Q: The target is a MYND-type domain-containing protein from Agaricomycetes, with this sequence: MSFVLHSYINPTGAFASDVFEAIDLNNQALALTRQGDHAGAEVLHKKALKIKERAHGPDATQTALTLNALGEVQYELGKYDEAETNLRRAVTIRNGSAANSLDAAVSRENLAQVLEAKGHLREAKETRDSGKPNSIACGHSYCPGATFNFSQLQACPKCHCVYYCSAKCKQSDSARHTPFCKETEL

The starting minibinder is: RRRRRSRRELAFELEVFDPDDDGDSRRPIVVHVVLGDRPHVFVYHDGSLSPRALERILAEVEAAVEAE

Here is the predicted structure of the unmutated complex.
């Protein structure tokens, strides 16, 4: 396991306080999401994001973590354009850091679900397919979070644009996916 | 493994010393560690740390994290 070293020329305490504040805000936002308060979560994620951008930079992996979470919340709020912007940033950062990681696959799937909701099924499929051959997340949000080889996945038989590791996960995701699904030849 | 797509951040603080500083009034160097799929180590200092000192500090932090 390699650690990522960040060296900051900064007075002791002040910069450290900013980093802990951002972590705390991000974690509080995740708790609000679990309670169903997506609007409250969005406010806190946005505040954490601004701190992380100043403290770590706009392209740091810690910034990507908050971008991904903010995009998830904005998707639930129906703010698809904002979610797309934030998730594209998260995907760019995470692919650049470790494209085969679970985190990168998660952000690609989150971006694909936003694109799907916007009716952009071809781009959603392309976004998922960029994880081939072995770094694709299941379309069901509560799947255990593994990455899959494409041969282990089954596509939605109607649209062919979202992938599931099992029939159970496909069924569990049907309420989310069905409103956006269209028969395609993709 | 995530319970949802986004995960909590776990963080803690350590104090270490510049391995090249043998002065009587050594000030501790504050180090924050943020855990995740890759641990991130944040070293806050006045700019006097050599690359070798930073490497030795990182090794000390890695050992401390592994001891947990």

A: All structures and binding effects discussed here are computed, and none is measured.

Q: What does Arg4Phe/Tyr44Phe do to the binder?

A: It is predicted to impair binding, so the starting design remains the running best. Loop residue Arg4 lies against target Tyr142, and strand residue Tyr44 against target Tyr8, Phe15 and Ala16. Without the charge and the hydroxyl, no reliable complex emerges, and neither mutation can be singled out.

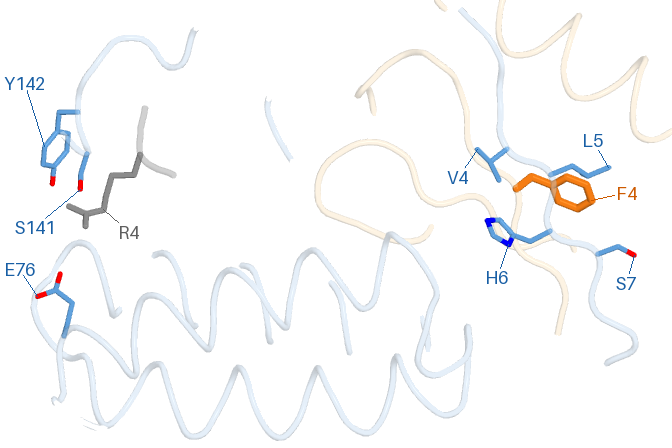
Arg4Phe is overlaid on the earlier pose, with target Glu76, Ser141 and Tyr142 drawn (old side chain gray, new orange, target residues blue). In every panel, a dashed line is a polar contact in that particular model; the description keeps to bonds found in a majority of the models.

Q: How does Asp37Glu fare?

A: It ranks higher and becomes the running best. In a binder loop, Asp37 sits against target Asp103, pairing like charges. Glu37 keeps the charge but has no persistent target contact, so the longer side chain probably escapes that repulsion.

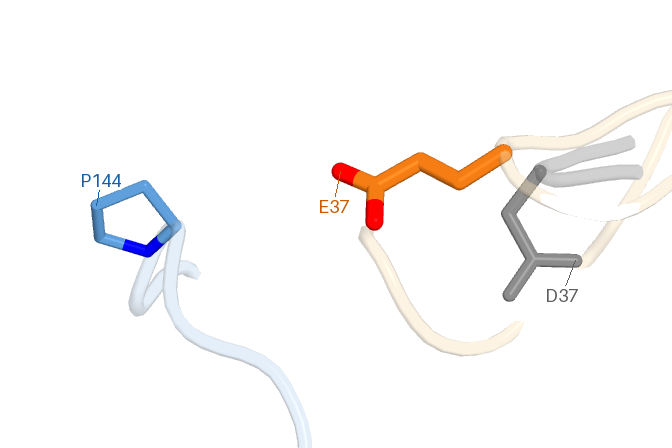
Asp37Glu is shown with target Pro144, the old binder overlaid on the new pose.

Q: What about Arg5Tyr, in the N-terminal loop?

A: It is predicted to be severely damaging. Arg5 rests against target Glu72 and Val106 and hydrogen-bonds to target Asn110, Gln113 and Ser141. Tyrosine leaves the binding mode uncertain, perhaps because a rigid ring fits this largely polar site poorly.

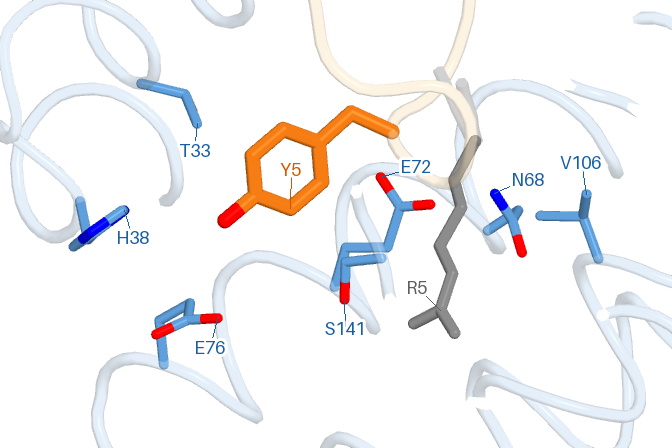
Arg5Tyr is shown with target Asn68, Glu72, Val106 and Ser141.

Q: And Glu9Arg/Val61Ala?

A: The variant ranks far lower. Glu9, on the binder's first strand, forms a salt bridge with target Lys52 and a hydrogen bond with target Asn26, while Val61, on the binder's helix, touches target Phe3. One mutation reverses a charge and the other trims a hydrophobic side chain. Together they yield no dependable pose.

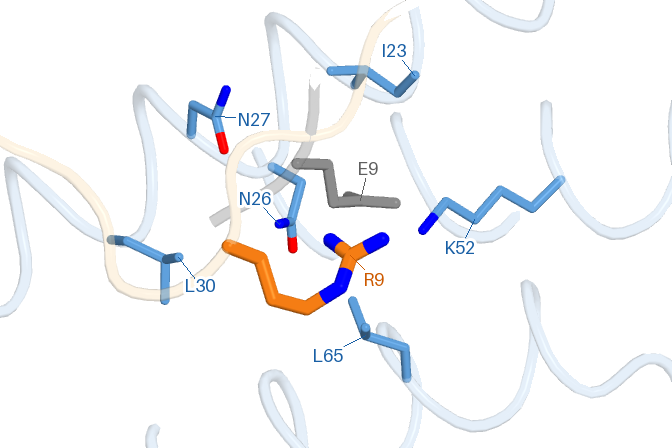
Glu9Arg is overlaid on the earlier pose, with target Asn26, Asn27 and Lys52 drawn.

Q: What does Glu9Arg do alone?

A: It is predicted to impair binding sharply, again with no trustworthy complex, so the reversal is damaging even with Val61 intact. Arginine would put a positive charge beside target Lys52, probably turning attraction into repulsion.

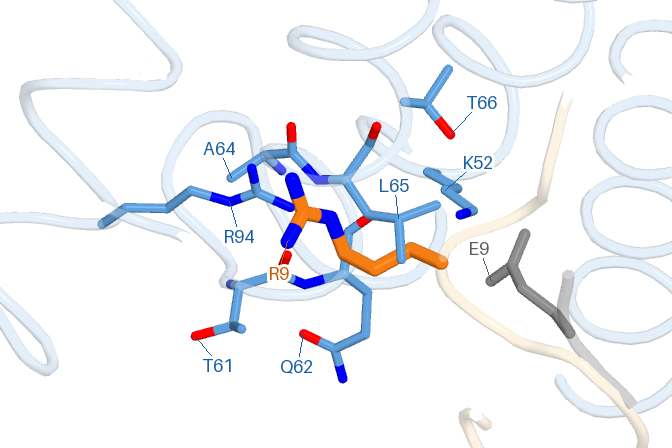
Glu9Arg alone is overlaid on the earlier pose, with target Lys52, Gln62 and Leu65 drawn.

Q: How does Arg5Trp/His45Ser compare with the running best?

A: It ranks far lower, and its placement on the target is unresolved. Tryptophan replaces Arg5's flexible hydrogen-bond donor with a bulky ring. Serine replaces His45, a third-strand residue that hydrogen-bonds to target Ser7. The result resembles Arg5Tyr, but either mutation could contribute.

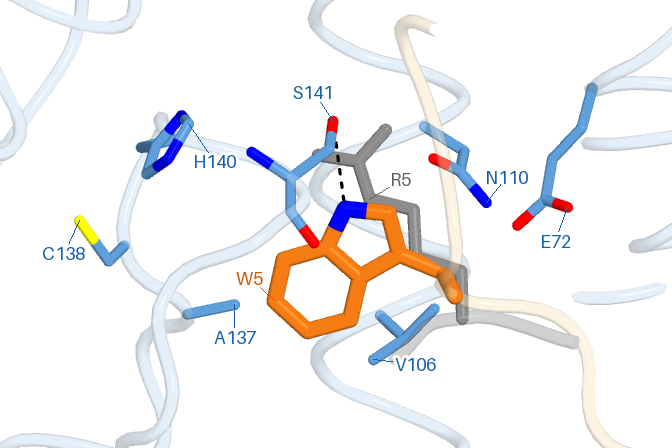
Arg5Trp is shown with target Glu72, Val106, Asn110 and Ser141.

Q: What happens with Arg5Gln?

A: This mutation is predicted to improve binding and joins the running best. Gln5 gives up arginine's hydrogen bonds to target Asn110, Gln113 and Ser141, but stays against target Val106 and bonds to target Asp103. Binder Arg4 gains backbone pairing with target Ser141. A smaller polar residue seems to let the loop settle more favorably.

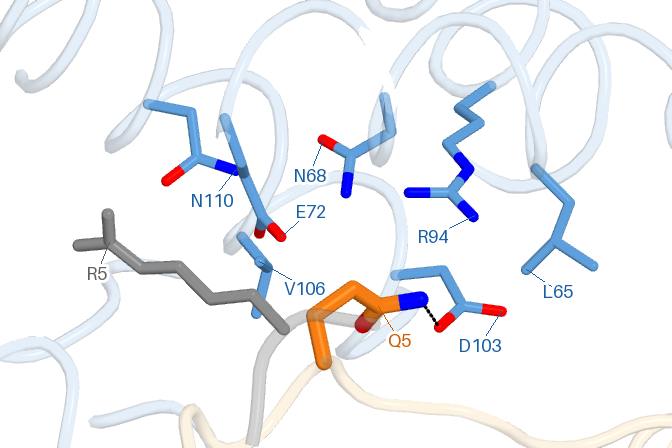
Arg5Gln is shown with target Asp103, Val106 and Asn110.

Q: What comes of Arg2Glu/Ile29Leu/Phe42Tyr?

A: The combination is predicted to be advantageous, and all three carry forward. At loop position 2, a like-charge encounter with target Arg34 becomes a salt bridge. On the third strand, Tyr42 keeps phenylalanine's contacts with target His6, Tyr8 and Gln62 and adds a hydrogen bond to target Thr61. Binder residue 29 has no lasting target contact in either form. The new polar interactions are plausible causes, but neither is isolated.

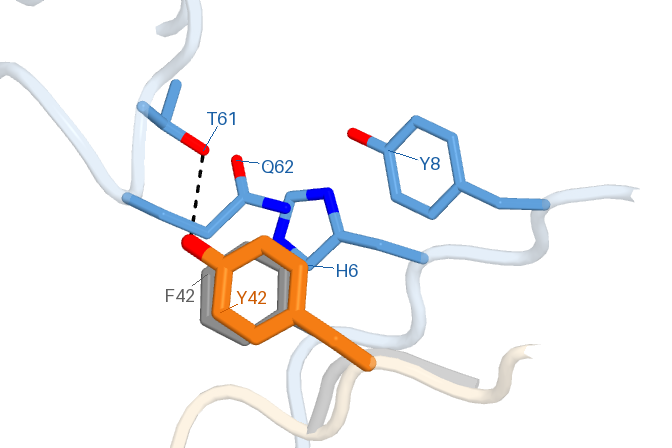
Phe42Tyr is shown with target His6, Tyr8, Thr61 and Gln62.

Q: What if Gln5Arg restores the original residue?

A: The reversion ranks lower. Arginine bonds to the backbone of target Cys138 and His140, but glutamine's contacts with target Leu102 and Asp103 disappear, as does binder Arg4's backbone pairing with target Ser141. This supports the idea that residue 5 influences how its neighbors sit.

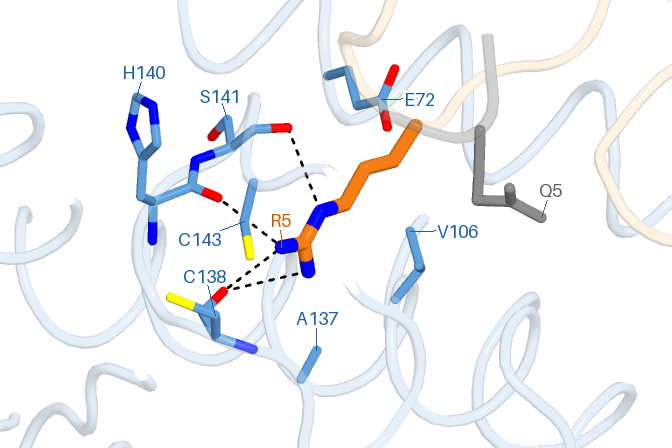
Gln5Arg is shown with target Val106, Cys138, His140 and Ser141.

Q: How about Arg7Ser, further along that loop?

A: A large loss of binding is predicted. Arg7 lies along target Leu65 and forms a salt bridge with target Asp103. Serine still hydrogen-bonds to Asp103, but probably lacks the reach and charge to replace those interactions. Binder Gln5 also loses its hold on target Asp103 and Val106.

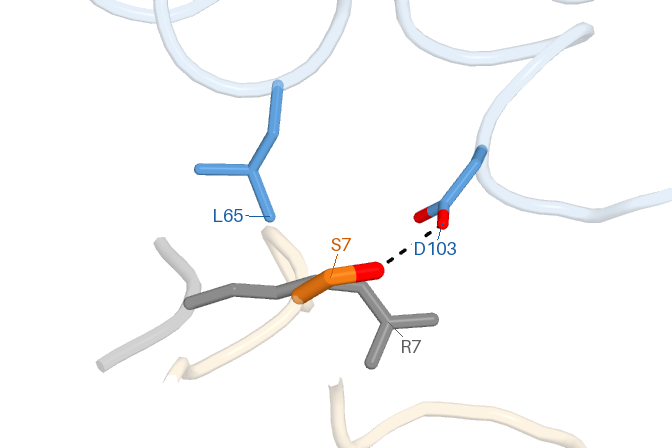
Arg7Ser is shown with target Leu65 and Asp103.

Q: And the pair Arg7Ser/Arg38Glu?

A: It ranks far below the running best. Ser7 again offers target Asp103 hydrogen bonding in place of a salt bridge. In the other mutated loop, Glu38 stays against target Val4 but loses arginine's bond to target Ser2. Since Arg7Ser is very damaging alone, this says little about Glu38.

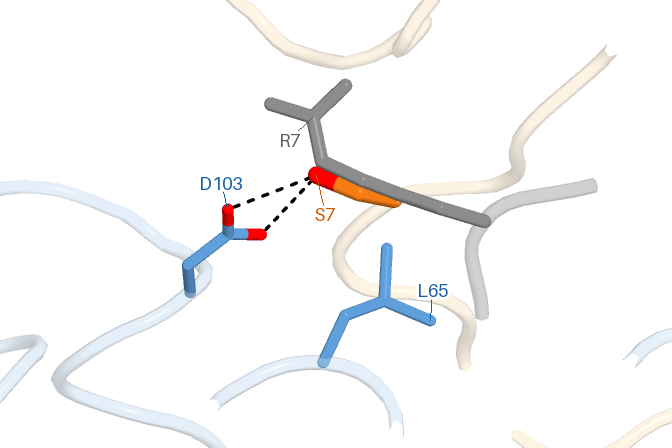
Arg7Ser is shown with target Leu65 and Asp103, the old binder overlaid on the new pose.

Q: What is the effect of Arg1Ser/Gln5Arg?

A: It is predicted to impair binding. Arg1 bonds to target His140 and rests against target Tyr142, which serine only brushes. Arg5 merely grazes target Glu72, abandoning glutamine's contacts with target Leu102, Asp103 and Val106. Gln5Arg already ranks lower alone, so serine's share is unclear.

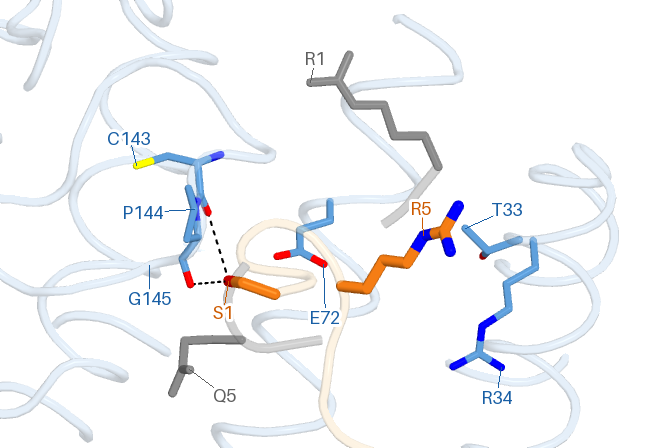
Gln5Arg and Arg1Ser are shown with target Arg34, Glu72 and Pro144, the old binder overlaid on the new pose.

Q: How does Val43Ala do, on the third strand?

A: It is predicted to be highly damaging. Alanine keeps valine's backbone hydrogen bonds to target His6 and Tyr8, and binder Arg27 loses contact with target Thr12, which hardly explains so large a drop. Valine's branched side chain favors a strand conformation, so alanine may destabilize the binder's sheet.

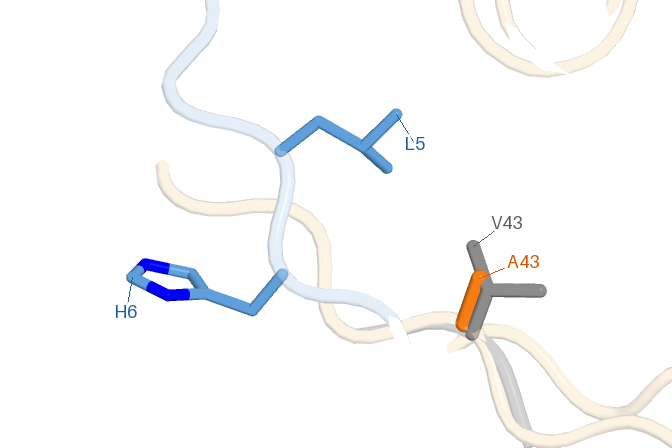
Val43Ala is shown with target Leu5 and His6.

Q: What does Arg38Glu/His40Arg give?

A: It ranks higher and takes over as the running best. Residue 38 leaves target Ser2 and Val4 to hydrogen-bond with the backbone of target Leu102. On the third strand, Arg40 stays against target Val4 but drops histidine's bond to target His6. That strand's pairing slides by two residues, so binder Val43 now partners target Val4 and His6. The gain may reflect this rearrangement and cannot be assigned to either mutation.

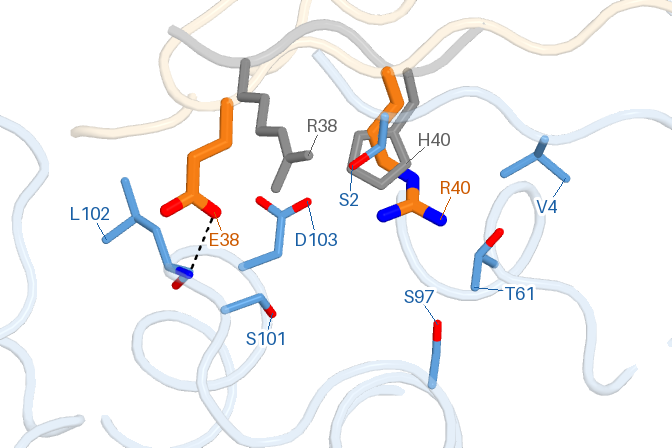
His40Arg and Arg38Glu are shown with target Ser2, Val4, Leu102 and Asp103.

Q: What about Arg40Lys?

A: It is predicted to be tolerated, ranking about level, so the running best keeps arginine. Lysine exchanges the contact with target Val4 for a salt bridge to target Asp103. The trade appears even, and either long, positive side chain serves.

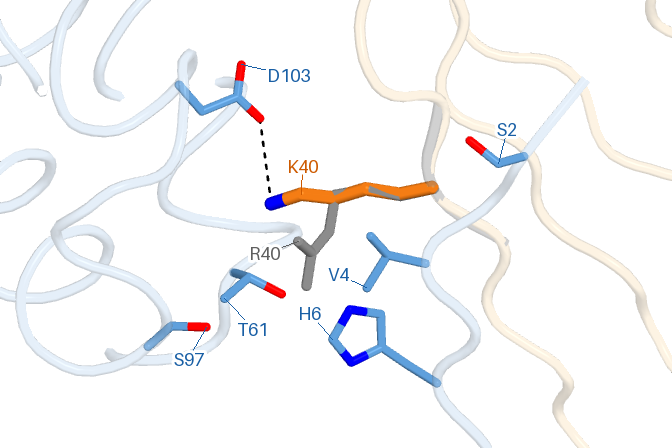
Arg40Lys is shown with target Val4 and Asp103.

Q: And Val41Thr, next door?

A: That variant ranks far lower, with no convincing bound arrangement. Val41 pairs its backbone with target Ser2 and Val4, while its side chain meets target Met1 and Phe3. Threonine has nearly the same shape, so the likely problem is a hydroxyl in a hydrophobic patch.

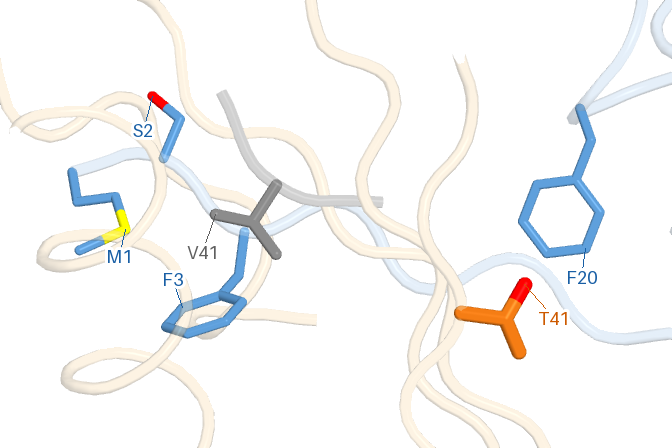
Val41Thr is overlaid on the earlier pose, with target Met1, Ser2 and Phe3 drawn.

Q: How does Arg3Ser/Tyr42Gln turn out?

A: The pair is predicted to impair binding greatly. Loop residue Arg3 forms a salt bridge with target Glu76 and hydrogen bonds with target Asn110 and Ser141, whereas serine only touches target Tyr142. Gln42 stays near target Gln62 but lacks tyrosine's ring and its bond to target Thr61. Either loss could matter.

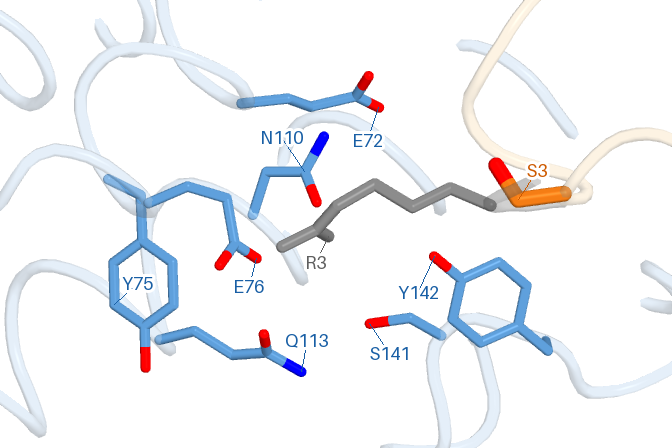
Arg3Ser is shown with target Glu76, Asn110, Ser141 and Tyr142.

Q: What does Arg1Tyr/Leu10Trp do?

A: It ranks lower. Tyr1 makes only glancing contact with target Tyr142, where arginine lies against it. On the first strand, Trp10 skims target Ile23 just as leucine does. The rings seem to add little, though these small differences do not clearly explain the decline.

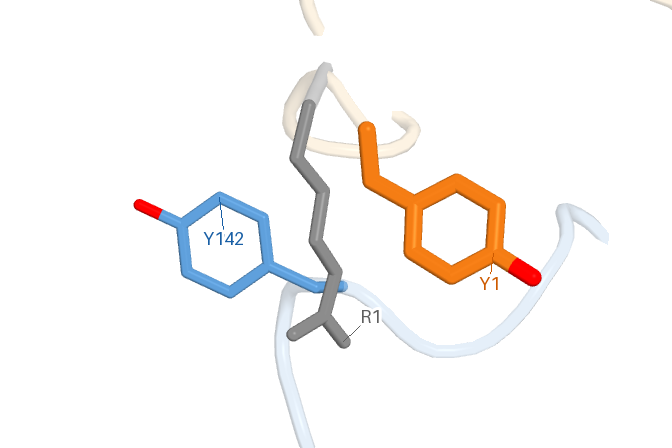
Arg1Tyr is shown with target Tyr142, the old binder overlaid on the new pose.

Q: Which design is best overall?

A: The one carrying Arg2Glu/Arg5Gln/Ile29Leu/Asp37Glu/Arg38Glu/His40Arg/Phe42Tyr. It ranks far higher than the start, and its interface is predicted with confidence.

Its sequence is: RERRQSRRELAFELEVFDPDDDGDSRRPLVVHVVLGEEPRVYVYHDGSLSPRALERILAEVEAAVEAE

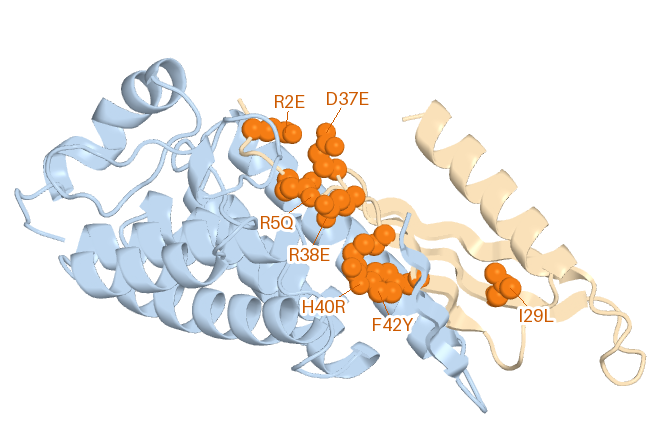
The whole final complex shows the target in pale blue, the binder in pale orange and the side chains that differ from the start as orange spheres.

Q: What does this target want from a binder?

A: The predictions favor a strand that pairs with the target's N-terminal strand through binder residues 41, 43 and 45. Position 41 needs a hydrophobic side chain against target Met1 and Phe3, and position 43 prefers valine to alanine. The best design also places Tyr42 by target Thr61 and Tyr44 among target Tyr8, Phe15 and Val19, though neither is tested alone.

Elsewhere they favor matched charges: Glu9 for target Lys52 and Arg7 for target Asp103, with less direct support for Glu2 at target Arg34 and Arg3 at target Glu76. Position 5 does best with glutamine, and position 40 accepts arginine or lysine.

The predictions argue against aromatic rings at binder position 5, a short side chain at 7, a positive charge at 9, a hydroxyl at 41, and an aspartate at 37 crowding target Asp103.